The starting design was an 88-residue helical minibinder that sat against a helix and a neighbouring strand of the ribosome association toxin RatA from Vibrio cholerae.

Target sequence: MKQVSRSALVSFSAEQMFHLVNDVARYPEFLPGCSGSCVLEQSEAHMVASVDVSKAGISKTFTTSNQLTPGVSIAMSLVDGPFKTLRGGWFFTPLDEAACKVELRLEFEFSSKMIELAFGKIFNELTSNMVNAFTRRAKQVYGE

Starting binder: GLSQEEEDALFLAELKAEVRAAMEEEGEKIREMKRNGESEAAIQEILDEFAIMAGLKPNAPKIAGFLSPEVKRIFKEAYLKLLEIANQ

Predicted starting complex, target first:
């Protein structure tokens, strides 16, 4: 079982950061390693979305089912991808009206050792960099 | 900073080293299995893991279709080395 836990304190509200992270269709504009994305289903409380990740001749799509609590959390579970299991999510904790803590927590296991050899570094780079990528994107979208 | 081509080349060199390390570990396992008289089928299961990633098995499109020919070649080199060990 592998785990990712990343967080940052940001000078943007929990609602602002929730919206930014939930805007999966925009990921290819700024997320390193993301070559595409698609929102397959969407409602106020639920989303099914896919993310295409590419590096050095390795290209894979992940699809998750996301339970949404606006301004609070995005709980993710695996629909399809190179995993036996994947679960976790994004958590947004207000520090005040204009600041929050943004956290990514994932637990996962790749479907085989060979898949882990081919894809594990790419997934680790993507997930390790996501919080910082969103922090930088928030400054572009909401800042001066 | 590194260009995208330079980053990709470094990534592939690291992947090749990791696949080689995995191949060497499995090669030692195969030698031990042969000394212990374990079945050819058990050895073939190890070989098949690499062959699938190299694109050399009927089910490879489902499992390794996300790999470019260049990446599949990295796994093929490892597979051929393991095959040599299995046939010694």
């Amino acid at each position: 079982m592998k785990q990712v836990s990343r967080s940052a304190l940001v000078s943007f509200s929990a609602e602002q950061m929730f919206h930014l992270v939930n805007d999966v269709a925009r990921y290819p504009e700024f997320l390193p390693g993301c070559s595409g994305s698609c929102v397959l289903e969407q409602s106020e409380a639920h989303m099914v979305a896919s993310v295409d990740v590419s590096k050095a001749g390795i290209s894979k799509t992940f699809t998750t089912s996301n339970q949404l609590t606006p301004g609070v959390s995005i709980a993710m579970s695996l629909v399809d991808g190179p995993f036996k299991t994947l679960r976790g999510g994004w958590f947004f904790t207000p520090l005040d009206e204009a600041a929050c803590k943004v956290e990514l927590r994932l637990e996962f296991e790749f479907s085989s050792k060979m898949i882990e050899l081919a894809f594990g570094k790419i997934f680790n780079e993507l997930t390790s960099n996501m919080v910082n990528a969103f922090t930088r994107r928030a400054k572009q979208v909401y800042g001066e | 900073g590194l260009s995208q081509e330079e980053e990709d080349a470094l990534f592939l060199a690291e992947l090749k080293a990791e696949v080689r390390a995995a191949m060497e570990e499995e090669g030692e396992k195969i030698r031990e299995m042969k000394r212990n008289g374990e079945s050819e089928a058990a050895i073939q299961e190890i070989l098949d893991e690499f062959a699938i990633m190299a694109g050399l098995k009927p089910n490879a499109p489902k499992i390794a279709g996300f790999l470019s020919p260049e990446v599949k070649r990295i796994f093929k080199e490892a597979y051929l080395k393991l095959l040599e060990i299995a046939n010694q």

Binder Phe11 lay among target Lys55, Ala56, Ile58, Lys121 and Ile122, while binder Phe50, Met53 and Phe75 covered the target helix at Met114, Ile115 and Ala118. A binder loop formed backbone hydrogen bonds with target Gly57 and Ser59. None of these binders was made or assayed; all structures and binding effects are predictions.

The first trial, F66H, replaced a loop phenylalanine that touched target Ile58, Ser59, Lys60 and Ile115. Predicted binding was preserved, and the starting design remained the current lead. Histidine kept only the Ser59 contacts, but binder Leu15 and Ile63 reached the target helix, perhaps compensating.

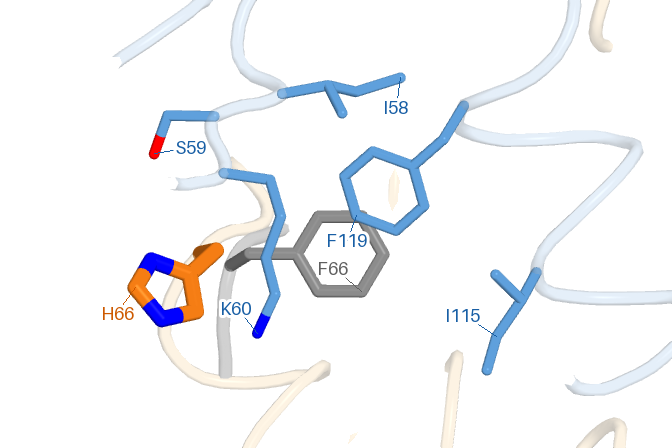
F66H near target Ile58, Ser59, Lys60 and Ile115, with the old side chain gray, the new one orange and target residues blue. Here and below, any dashes link polar atoms that lie close in one sampled model; the text counts only contacts that most of the models share.

A64V altered a third-helix alanine with no steady target contact. Given this replacement, the model expected greatly diminished binding. The binder could no longer be placed reliably, so no contacts explained the loss.

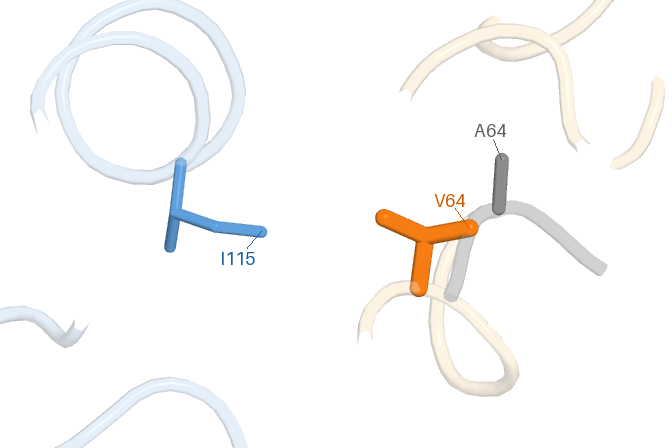
A64V near target Ile115.

M53R replaced the methionine lying against target Met114 and Ile115. The predicted hold loosened sharply. No dependable binding arrangement emerged, plausibly because a charged group suited this nonpolar patch poorly.

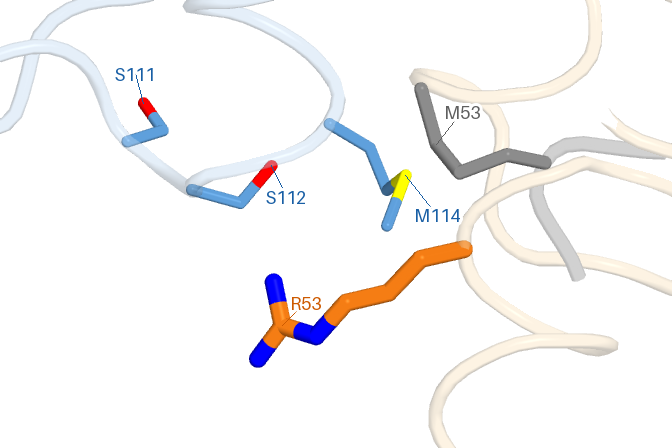
M53R near target Ser111, Ser112 and Met114, with the old binder laid onto the new pose.

S3E changed a serine near the binder's amino terminus that had no lasting target contact. The variant was predicted to preserve affinity and was not kept. Glutamate likewise stayed clear of the interface.

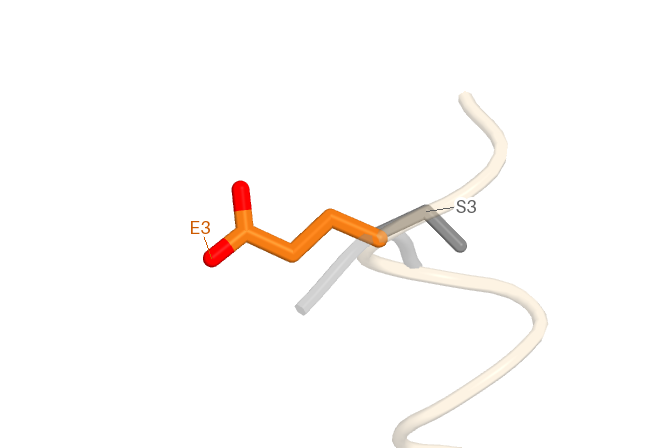
S3E, with no target residue close enough to draw.

F66S returned to the phenylalanine that touched the target strand and Ile115. It was expected to come out ahead, and became the current lead. Serine kept the backbone hydrogen bond to target Ser59, and binder Leu15 and Ile63 gained target Leu117 and Ile115, respectively. Histidine had brought similar gains without benefit, so serine's small size may have mattered.

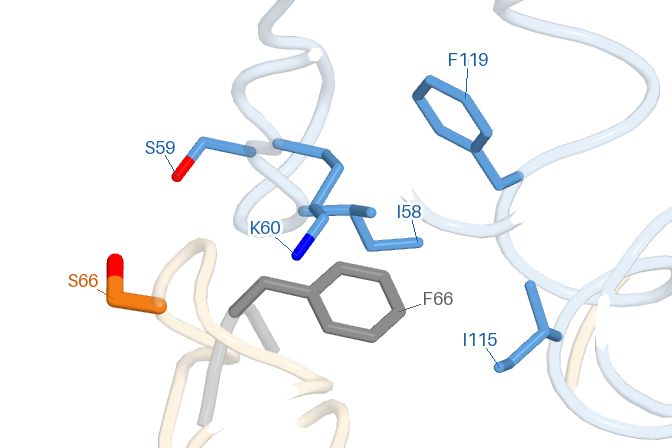
F66S near target Ile58, Ser59, Lys60 and Ile115.

G65Q replaced a loop glycine that brushed target Ser59 and Lys60. Modelled binding was preserved, leaving the lead unchanged. Glutamine only grazed Ser59, apparently adding little.

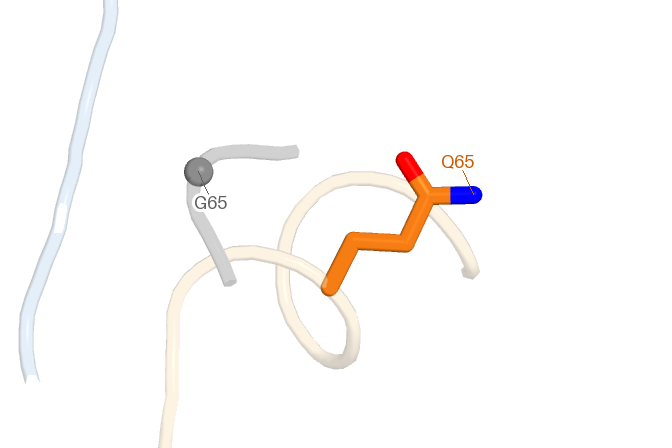
G65Q, with the old binder laid onto the new pose.

A22W enlarged a first-helix alanine in faint contact with target Met114 and Leu117. The model expected much weaker binding. Tryptophan reached both residues and target Lys113, but binder Met53 lost target Ile115, suggesting that the ring disturbed the surrounding fit.

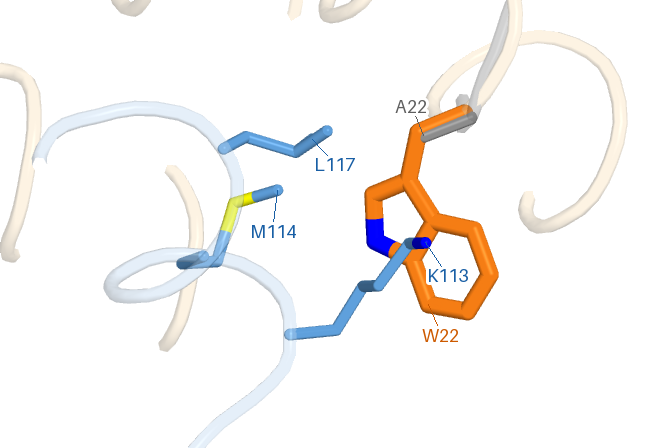
A22W near target Lys113, Met114 and Leu117.

With A22E, at the same lightly engaged alanine, the predicted hold was unchanged, and alanine stayed. Glutamate met the same target residues as tryptophan had, but its slimmer, flexible chain was probably easier to accommodate.

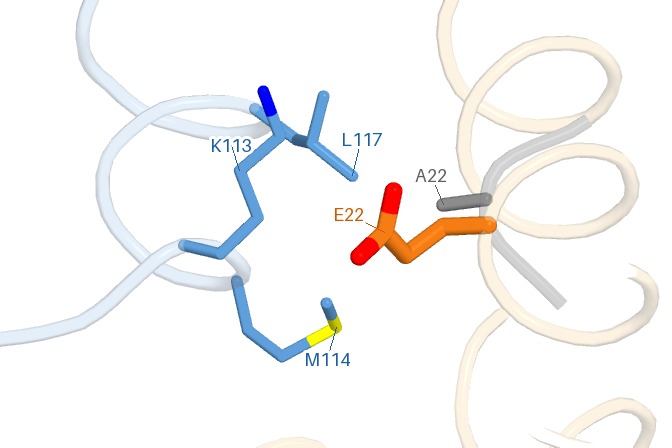
A22E near target Lys113, Met114 and Leu117.

L67F replaced a loop leucine resting on target Ile58. The variant was predicted to enhance affinity slightly, making F66S/L67F the current lead. The ring spanned target Ile58 and Lys60, and binder Val71 gained target Gly57. Broader packing may have just outweighed the loss of the Ser66 backbone bond to target Ser59 and of the Ile63 contact with target Ile115.

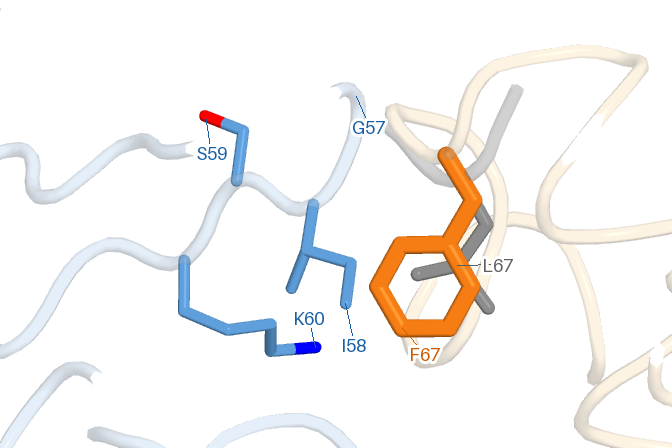
L67F beside target Gly57, Ile58, Ser59 and Lys60.

A64V was then tried on this lead, where the alanine still lacked a steady target contact. It was expected to come out ahead and was carried forward. Valine made no steady contact either, but neighbouring binder Ile63 regained target Ile115. Since the same replacement had been damaging earlier, its benefit was probably indirect and dependent on the altered loop.

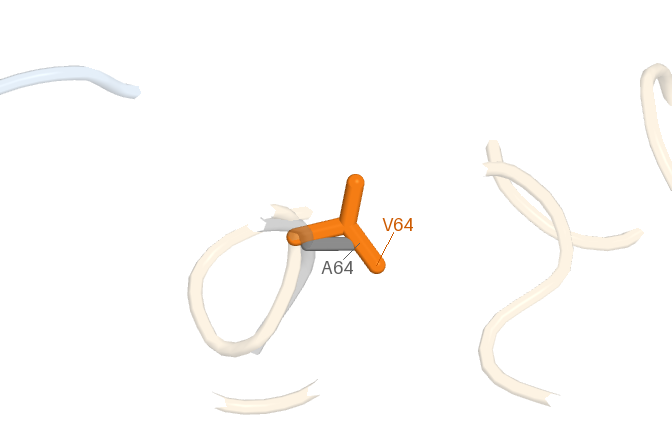
A64V, with no target residue close enough to draw.

F50V shortened a second-helix phenylalanine lying on target Met114. Predicted binding was greatly diminished. Valine still touched Met114, but binder Ile63 lost target Lys60 and Ile115, and binder Glu18 lost target Leu117. The large ring may have been needed to seat the wider interface.

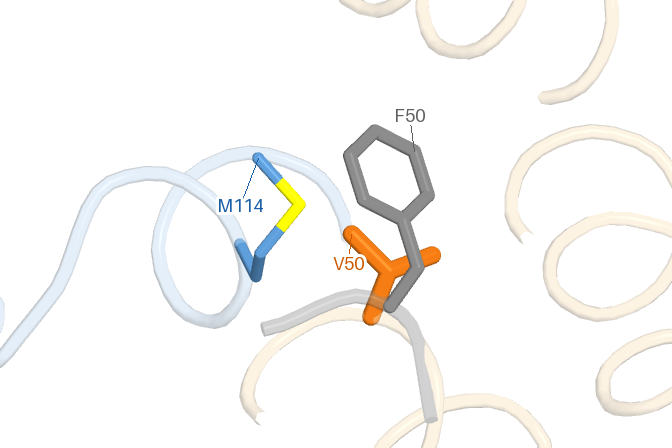
F50V beside target Met114.

F67L removed the ring spanning target Ile58 and Lys60. The model expected essentially unaltered binding, and Phe67 was retained. Leucine touched only Ile58, while binder Asp8 gained a salt bridge to target Lys55. With Val64 present, the ring's small advantage was no longer evident.

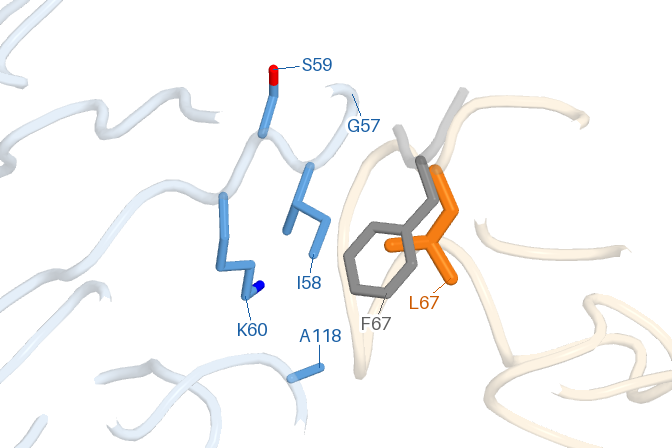
F67L near target Ile58, Lys60 and Ala118.

D8F replaced a first-helix aspartate resting against target Ala56. The predicted hold loosened greatly. Phenylalanine kept that contact, but binder Phe11 lost target Lys55 and binder Leu12 lost Ala56, while binder Glu7 approached the like-charged target Glu125. The added bulk probably displaced this end of the helix.

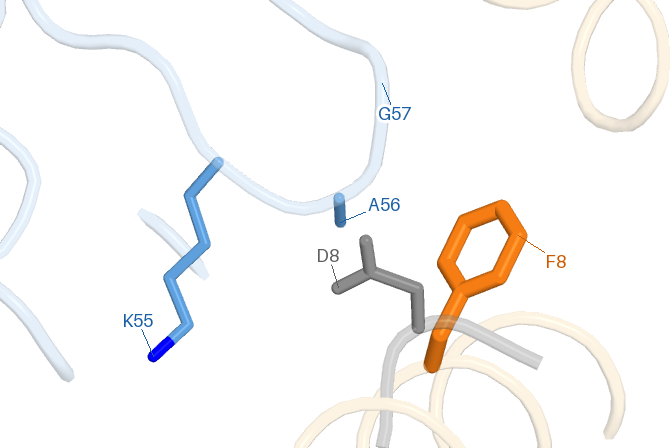
D8F beside target Lys55, Ala56 and Gly57.

F50K again replaced the ring covering target Met114. The variant was predicted to lower affinity. Lysine still reached Met114, but binder Glu18 and Ile63 lost the same contacts as with valine. Its longer hydrocarbon stem may have partly stood in for the ring, softening the penalty.

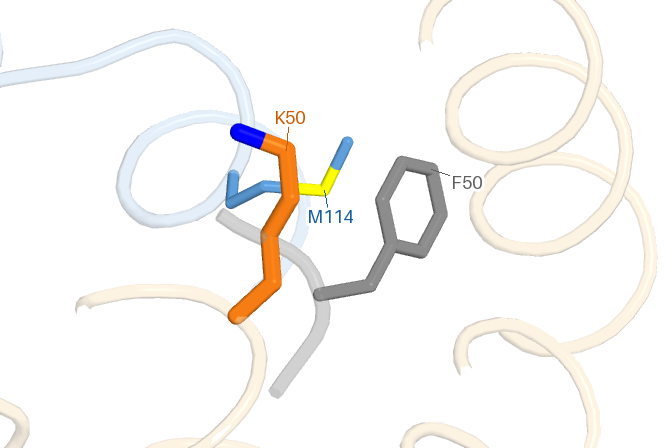
F50K beside target Met114.

K62W changed a third-helix lysine that skimmed target Lys60. It was expected to fall behind the current lead. Tryptophan lay against target Lys60 and Ile115, while binder Ile63 lost both and binder Phe67 lost Lys60. The ring seemed to compete with its own neighbours for this surface.

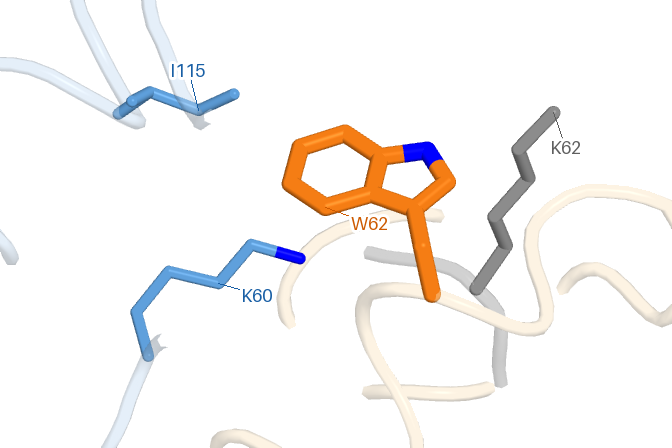
K62W near target Lys60 and Ile115.

E49M replaced a second-helix glutamate in marginal contact with target Met114. Computed binding was preserved, and the lead stood. Methionine engaged Met114 more fully, but binder Glu18 lost target Leu117 and binder Lys29 neared the like-charged target Lys113, possibly cancelling the gain.

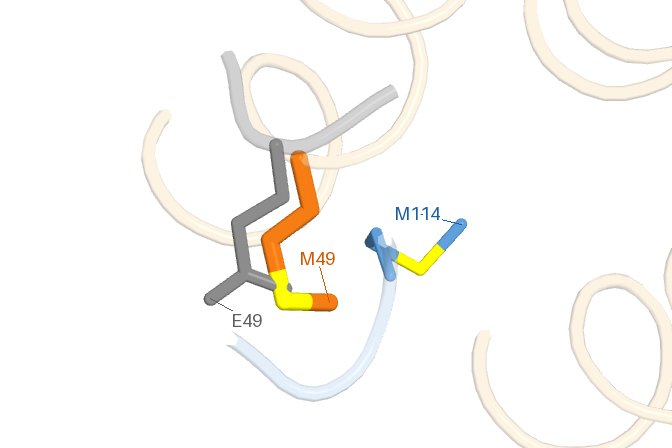
E49M beside target Met114.

A22W was repeated on the current lead, whose alanine still only grazed target Met114 and Leu117. The model again expected greatly diminished binding. Tryptophan covered these and target Lys113, but binder Phe11, Glu18 and Ile63 lost target Lys55, Leu117 and Ile115, respectively. The site appeared too tight for the ring in either background.

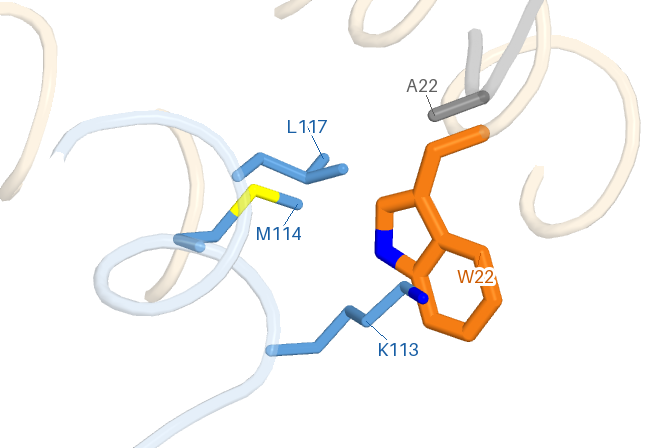
A22W beside target Lys113, Met114 and Leu117.

V71M lengthened a fourth-helix valine set against target Gly57 and Ile58. The modelled hold loosened sharply. Methionine kept Ile58, but binder Phe11 lost that residue and target Lys55, and binder Leu12 lost target Ala56. The longer chain probably crowded the binder's first helix away.

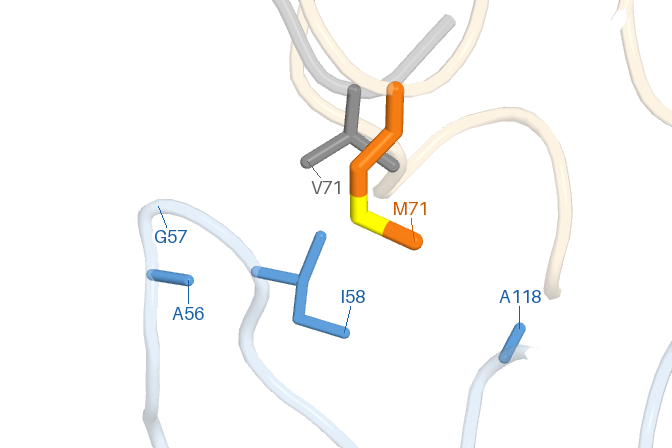
V71M near target Ala56, Gly57, Ile58 and Ala118.

E18Q neutralized a first-helix glutamate that touched target Leu117 and formed a salt bridge with target Lys121. The variant was predicted to preserve affinity and was not adopted. Glutamine lost the bridge and merely brushed Leu117, but a new salt bridge between binder Glu26 and target Lys113 may have compensated.

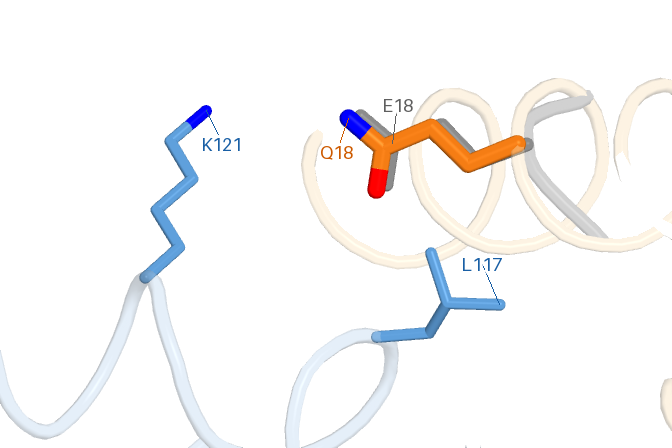
E18Q near target Leu117 and Lys121.

The best design overall was A64V/F66S/L67F, which had a confidently modelled interface and was predicted to bind far better than the start.

Final binder: GLSQEEEDALFLAELKAEVRAAMEEEGEKIREMKRNGESEAAIQEILDEFAIMAGLKPNAPKIVGSFSPEVKRIFKEAYLKLLEIANQ

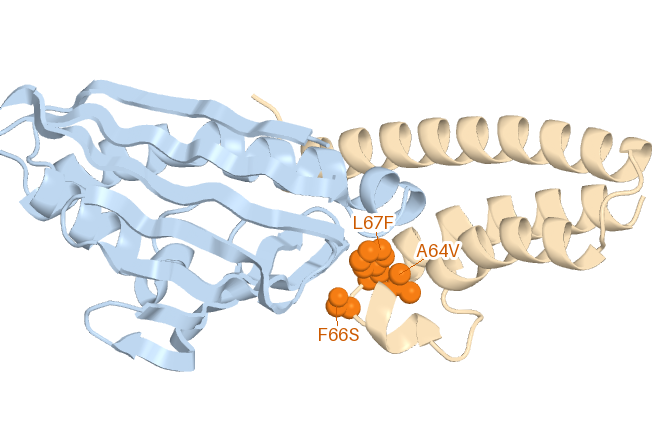
The final complex, with the target pale blue, the binder pale orange and the A64V/F66S/L67F side chains as orange spheres.

The predictions favored a binder that covered the nonpolar face of the target helix together with nearby target Ile58. On the helix, this meant large hydrophobic side chains, with binder Phe50 and Met53 over target Met114 and Ile115, joined by binder Ile63. Around Ile58, it meant aromatic binder Phe11, compact Val71, and phenylalanine or leucine at position 67. The binder loop, hydrogen-bonded to the backbone of target Gly57 and Ser59, did best with small Ser66, and Val64 helped only after that loop had changed. Binder Glu14 and Glu18 paired with target Lys121, although the Glu18 charge was dispensable.

The predictions disfavored positive charge at binder positions 50 and 53, a small side chain at 50, a longer one at 71, and bulky rings at 8, 22 and 62. Those rings all touched the target, but at the expense of contacts that other binder residues had already made.